# Fitting a minibinder to an E. coli sugar transporter domain

An arginine on a beta strand offers a positive charge beside a patch of isoleucine, methionine and valine. This site belongs to our target, the EIIB type-1 domain of the beta-glucoside-specific PTS EIIBCA component from Escherichia coli.

Target sequence: MTELARKIVAGVGGADNIVSLMHCATRLRFKLKDESKAQAEVLKKTPGIIMVVESGGQFQVVIGNHVADVFLAVNSVAGLDEKA

Starting 65-residue minibinder: QRYIFTFNPDYIKENPEEILRILKKAPKKYAGDKDDAREDEIILIALLLFLKNGGKSSVIIMDVQ

A model of the two together, with the target as the first chain:
Amino acid sequence: MTELARKIVAGVGGADNIVSLMHCATRLRFKLKDESKAQAEVLKKTPGIIMVVESGGQFQVVIGNHVADVFLAVNSVAGLDEKA
Amino acid sequence: QRYIFTFNPDYIKENPEEILRILKKAPKKYAGDKDDAREDEIILIALLLFLKNGGKSSVIIMDVQ
Repeated sequence: MTELARKIVAGVGGADNIVSLMHCATRLRFKLKDESKAQAEVLKKTPGIIMVVESGGQFQVVIGNHVADVFLAVNSVAGLDEKA
Repeated sequence: QRYIFTFNPDYIKENPEEILRILKKAPKKYAGDKDDAREDEIILIALLLFLKNGGKSSVIIMDVQ
């Protein structure tokens, strides 16, 4: 879980490039500062990722059934849940 | 609205059970969320197109209204 999360954070351009993150039933939904830093070509070779989707100013990573666990791991790796 | 899909062909080929879950629209915890359901349908169409083309191209672009 954590290894996949590290690869996702790197693949979206690093923690500093993440404006916000939420998840759906199967997908992570990123809003990024600079979408050109996203590395779809790297993520498409990463085990655990089915596909990535770019639309409407969002960068989405399709995980499937385990997306909630991956979401928590990404928040932890990227420091998004450390706001206090 | 323009969608760019970039598929992971090796993972899809190696994990048919995960693909079948997505294709069967496994029981949706968010069945009342129209925006998520609509995007799920668009993703299913893109995935089916990818499979129909034998995985020849890992990138599909779709314009959706």

The binder's first strand pairs with the target's backbone at I50, V52 and E54. Its first helix covers target I50, and its second faces M51 and that arginine, R27.

All structures and binding outcomes here come from computational prediction, with nothing measured. Each step applies several substitutions to the incumbent, the best design so far, so individual effects can only be inferred.

## Step 1: I4T, P16A, I45R, S58E

What comes of changing the strand, both helices and a loop together?

Result: a predicted gain, and a new incumbent. Binder E58 forms a salt bridge with target K44 where serine made a hydrogen bond, which may help. T4 keeps the backbone pairing with target E54, while A16 and R45 have no lasting contact.

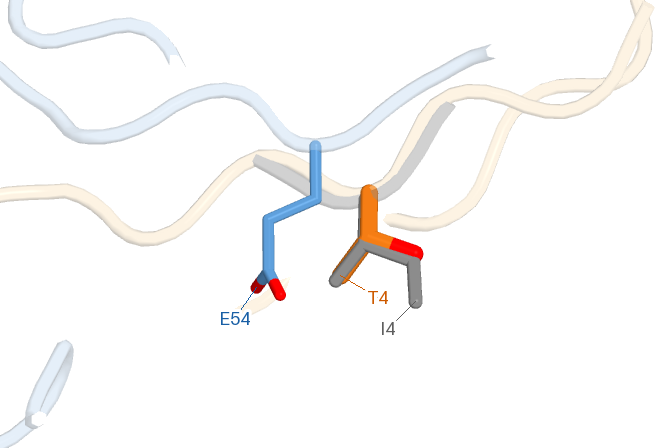
I4T beside target E54, with the old side chain gray, the new one orange and the target blue. The close-ups each come from a single predicted structure, whose polar contacts are dashed; the text follows the consensus of the predictions, so the two can differ.

## Step 2: Y3T, T6M, N8I, Y11W

How does the binder fare with a reworked strand and a larger ring just beyond it?

Result: a large predicted loss, so the incumbent stays. The complex cannot be modelled with confidence. Binder N8 had hydrogen-bonded to the backbone of target K44, T46 and I49, and isoleucine's side chain cannot do this, making it a plausible culprit.

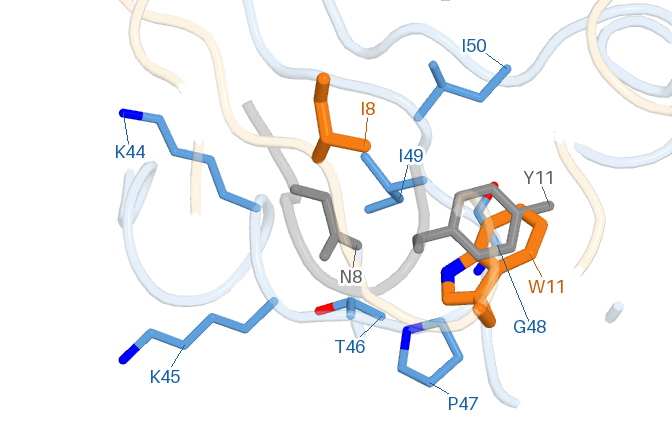
Y11W and N8I with the target stretch from K44 to I50.

## Step 3: N8D, Y30F, D40W, E58Q

What if the strand gains an acid while the second helix and loop each lose one?

Result: predicted affinity falls sharply. Binder D8 rests against target K44 and K45 without asparagine's hydrogen bonds, probably because aspartate lacks the amide donor. W40 gives up a salt bridge to target R27 and only grazes T26 and V62.

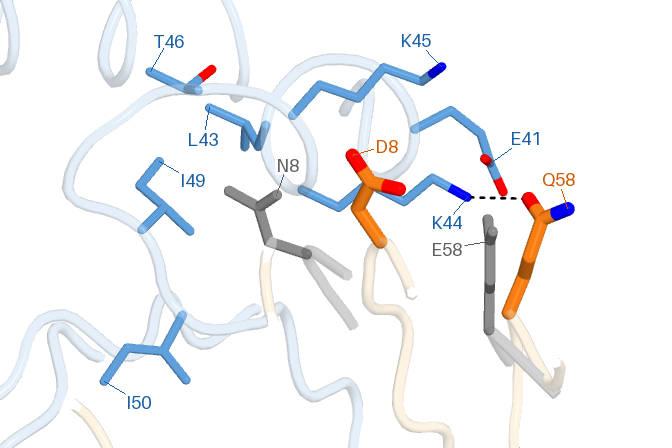
N8D and E58Q with target residues including K44, T46 and I49.

## Step 4: T4Y, T6D, K29L, D40Q

What happens when an aspartate leaves the second helix and another appears mid-strand?

Result: the modelled interface deteriorates. Binder D6 gains a salt bridge to target K44 but sits near target E41 and E54, which may repel it. Q40 replaces the charge pairing at target R27 with hydrogen bonds to T26 and R27.

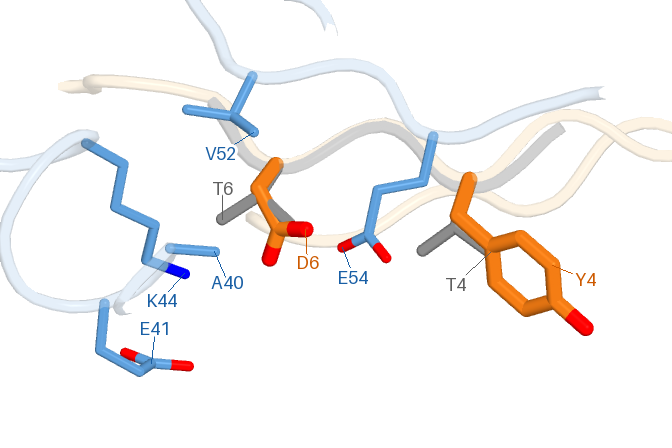
T6D and T4Y with target A40, E41, K44, V52 and E54.

## Step 5: Y30D, D40S, L47F

And if the acid moves to the first helix, with a phenylalanine added to the second?

Result: predicted affinity rises, and these substitutions carry forward. Binder Y30 simply leaned on target A25, whereas D30 also hydrogen-bonds to its backbone and forms a salt bridge with R27. S40 holds a hydrogen bond to that arginine, so the two polar residues appear to complement each other. F47 takes over leucine's contact with target M51.

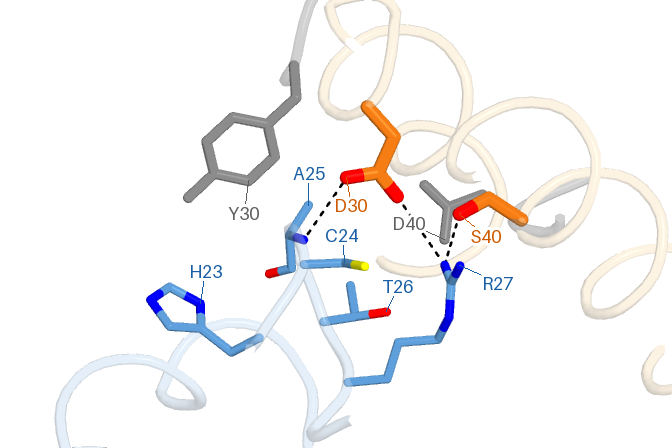
Y30D and D40S with target H23 through R27.

## Step 6: Y3N, T6Y, N8F, D30V

How do aromatics farther along the strand perform alongside a valine in the first helix?

Result: the design is expected to be a much weaker binder. The strand slips out of register, with binder positions 6 and 8 losing their backbone pairing and F5 replacing T4 opposite target E54. V30 also forfeits the salt bridge to target R27.

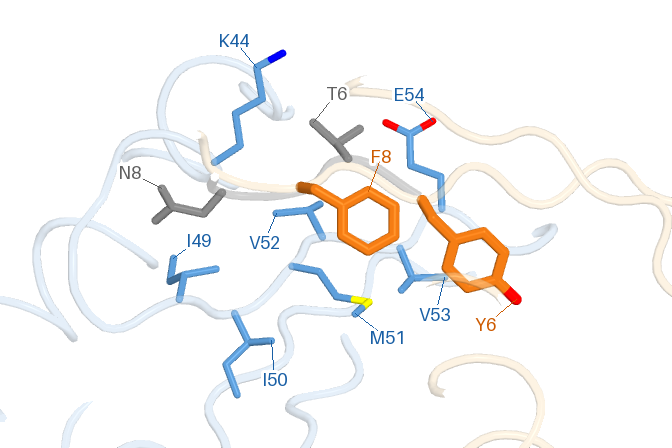
N8F and T6Y with target K44 and I49 through E54.

## Step 7: Y3L, A26Q, D30W, D36E

What do bigger helix side chains and a strand leucine bring?

Result: a steep predicted loss. Binder W30 lies against target C24 and A25 but loses aspartate's bonds to A25 and R27. E36 pairs with both target R27 and R29, apparently without compensating, and binder E39 loses its hydrogen bond to target Q60.

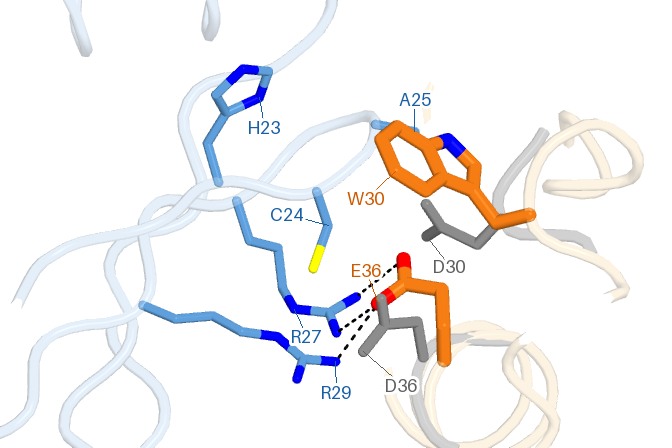
D36E and D30W with target C24, A25, R27 and R29.

## Step 8: T6F, K29E, S40D, E58S

What if two starting residues return, joined by a phenylalanine and a glutamate?

Result: predicted affinity falls. Binder F6 touches more of the target than threonine did, but nearby N8 loses its hydrogen bonds to target K44 and T46, perhaps displaced by the ring. D40 regains its salt bridge to target R27, while S58 reverts to a hydrogen bond with K44.

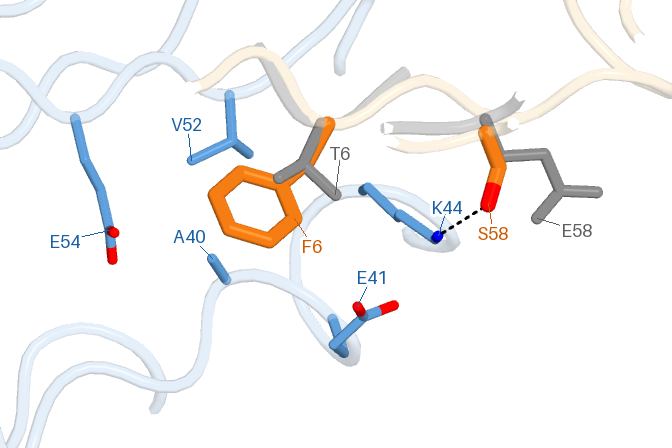
T6F and E58S with target A40, E41, K44, V52 and E54.

## Step 9: D30Y, D33N, D36L, S57D

What follows from removing aspartates around the helix junction and adding one to a later loop?

Result: the modelled interface deteriorates badly. Binder Y30 and L36 lose the salt bridges to target R27 and R29 respectively, and S40 lets go of R27, likely leaving this basic patch short of partners. D57 pairs with target K44 but approaches the target's negative E41.

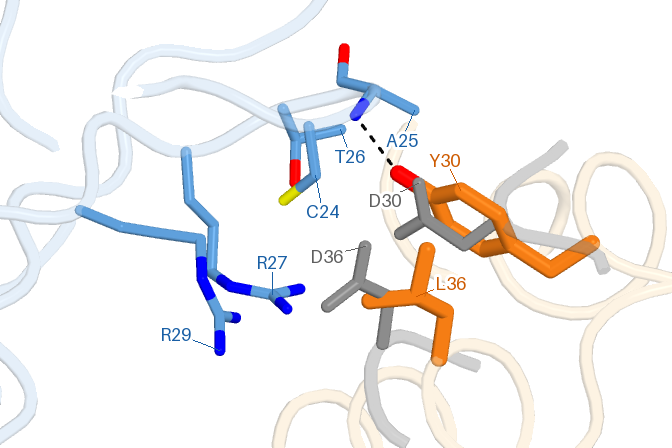
D30Y and D36L with target C24 through R27, and R29.

## Step 10: D10E, E14K, K25A, K28E

Does rearranging charge along the first helix matter?

Result: predicted affinity is essentially unchanged, and the incumbent stays. None of these binder positions holds a contact with the target before or after, which fits their tolerance.

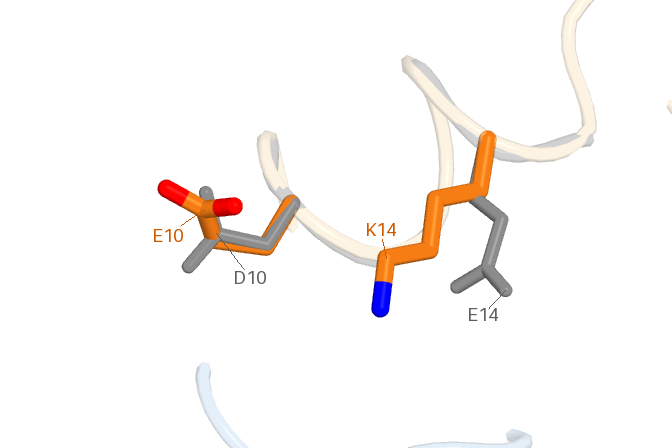
D10E and E14K, with no target residue near enough to draw.

## Step 11: Q1H, Y3S, P9D, E58Y

How does the binder respond to changes at both ends of the strand, plus a loop tyrosine?

Result: a large predicted loss. Binder S3 gains a hydrogen bond to target S55, but H1 and R2 lose theirs. Y58 meets target K44 without a salt bridge, and D9, like proline, only brushes it. Binder T6 and Y11 also shed contacts, suggesting a less well seated strand.

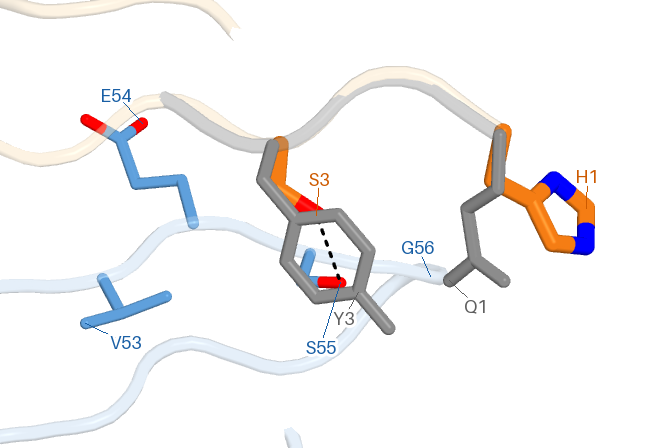
Y3S and Q1H with target V53 through G56.

## Step 12: T6M, F7A, N8I, P9D

What if the whole run from strand into helix is rewritten?

Result: predicted affinity drops steeply. No reliable placement emerges, so the new contacts are unknown. The substitutions remove binder N8's amide and the F7 ring that lay against target M51. Step 2, which shares T6M and N8I, ends the same way.

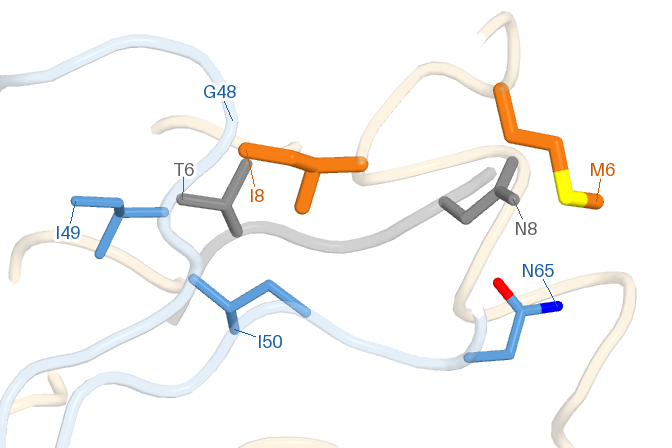
N8I and T6M, with the old binder laid onto the new pose, near target G48, I49, I50 and N65.

## Step 13: E17R, D33N, K34P, E58V

What is the effect of dropping three acids and starting the second helix with proline?

Result: the modelled interface holds about level, and the incumbent remains. Binder V58 hardly reaches target K44, and the other positions stay out of contact. The E58 salt bridge thus looks dispensable, a caution against crediting it for step 1.

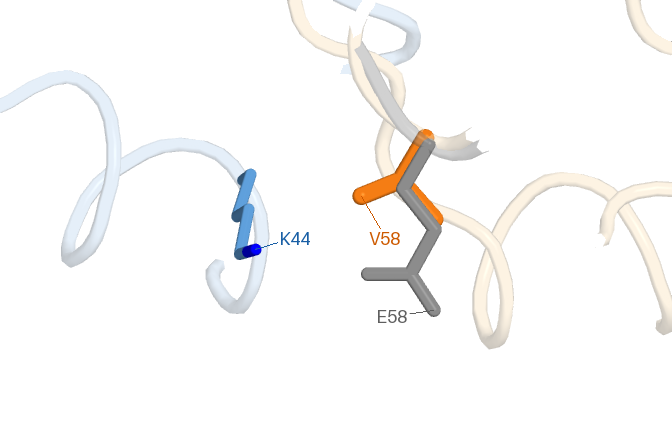
E58V beside target K44.

## Step 14: P9E, K29D, D30S, R45E

What happens when the first helix's aspartate shifts back one place and two glutamates arrive?

Result: a far weaker binder is expected. Binder D29 and S30 only skim target A25, and neither recovers D30's bonds. D36 switches from target R29 to R27, and E39 loses target Q60. Where an acid sits seems to matter more than total negative charge.

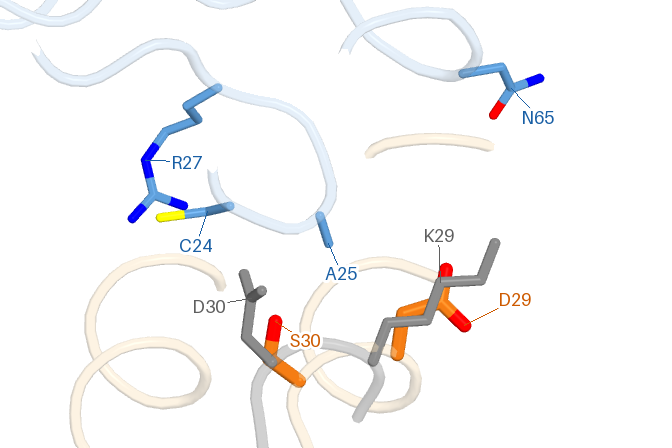
D30S and K29D with target C24, A25, R27 and N65.

## Step 15: K13R, D36A, E41R, N53L

How does a less acidic second helix fare, with an arginine added to the first?

Result: a slight predicted gain, enough to make a new incumbent. Binder A36 keeps its backbone hydrogen bond to target R27 but loses the C24 contact and the R29 salt bridge. The other substitutions make no persistent contact, so the contacts leave this gain unexplained.

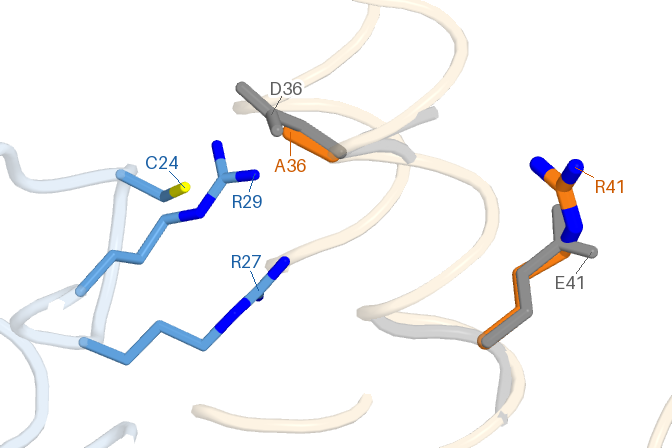
D36A and E41R with target C24, R27 and R29.

## Step 16: F5L, P9E, K29L, A36D

What if that aspartate returns, along with two leucines and a glutamate?

Result: the modelled interface deteriorates sharply. Binder D36 recovers its old contacts, while L5 and L29 still meet target V53 and A25. However, T6 loses target A40, D30 no longer packs against A25, and E58 loses its salt bridge. Since earlier incumbents carry D36, suspicion falls on the other substitutions, including the loss of P9.

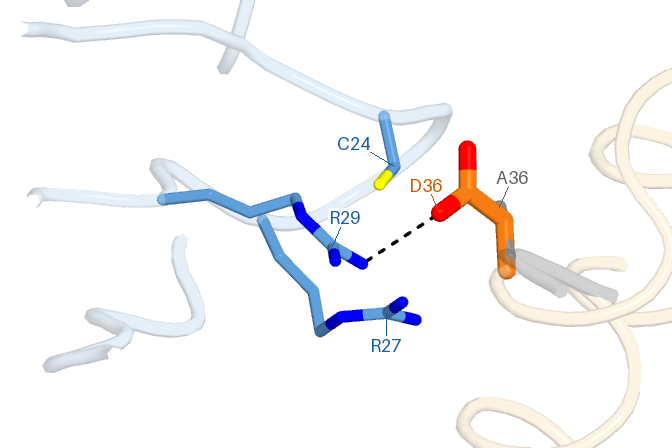
A36D with target C24, R27 and R29.

## The final design

The best design is the incumbent from step 15, which also carries the substitutions of steps 1 and 5. Its interface is confidently modelled, and it is expected to be a much stronger binder than the start.

Final sequence: QRYTFTFNPDYIRENAEEILRILKKAPKKDAGDKDAARESRIILRAFLLFLKLGGKSEVIIMDVQ

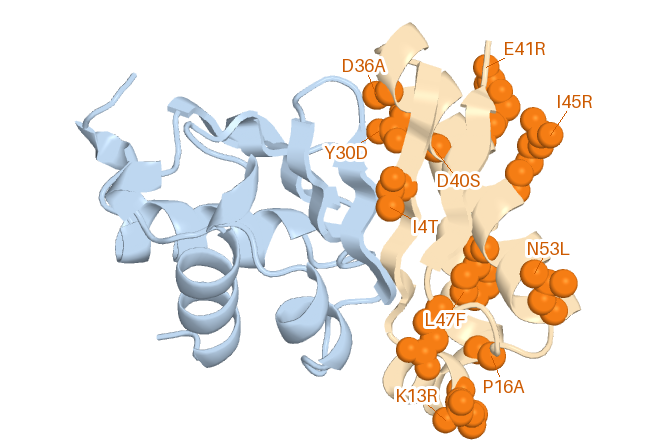
The final complex, with the target pale blue, the binder pale orange and side chains that differ from the start as orange spheres.

## What this target wants

The predictions favor a binder strand paired with target I50, V52 and E54, ending in an asparagine at position 8 whose amide bonds to the neighbouring target backbone. They also favor a compact threonine at 6, tyrosine at 3 and proline at 9, which may shape the turn into the helix. Every replacement at these positions accompanies a predicted loss, though none is tested alone.

Hydrophobic side chains cover the middle of the modelled site: binder Y11, I12 and I19 on target I50, and F5, F7, I43 and F47 across target M51 and V53. Around target R27, the favored arrangement is aspartate at binder position 30, supported by E39 and a small, polar S40.

The predictions argue against bulk at binder positions 6 and 8, an acid between target E41 and E54, and giving up D30. Salt bridges to target R29 and K44 appear optional, and binder positions 10, 14, 17, 25 and 28 seem to leave room for adjusting charge.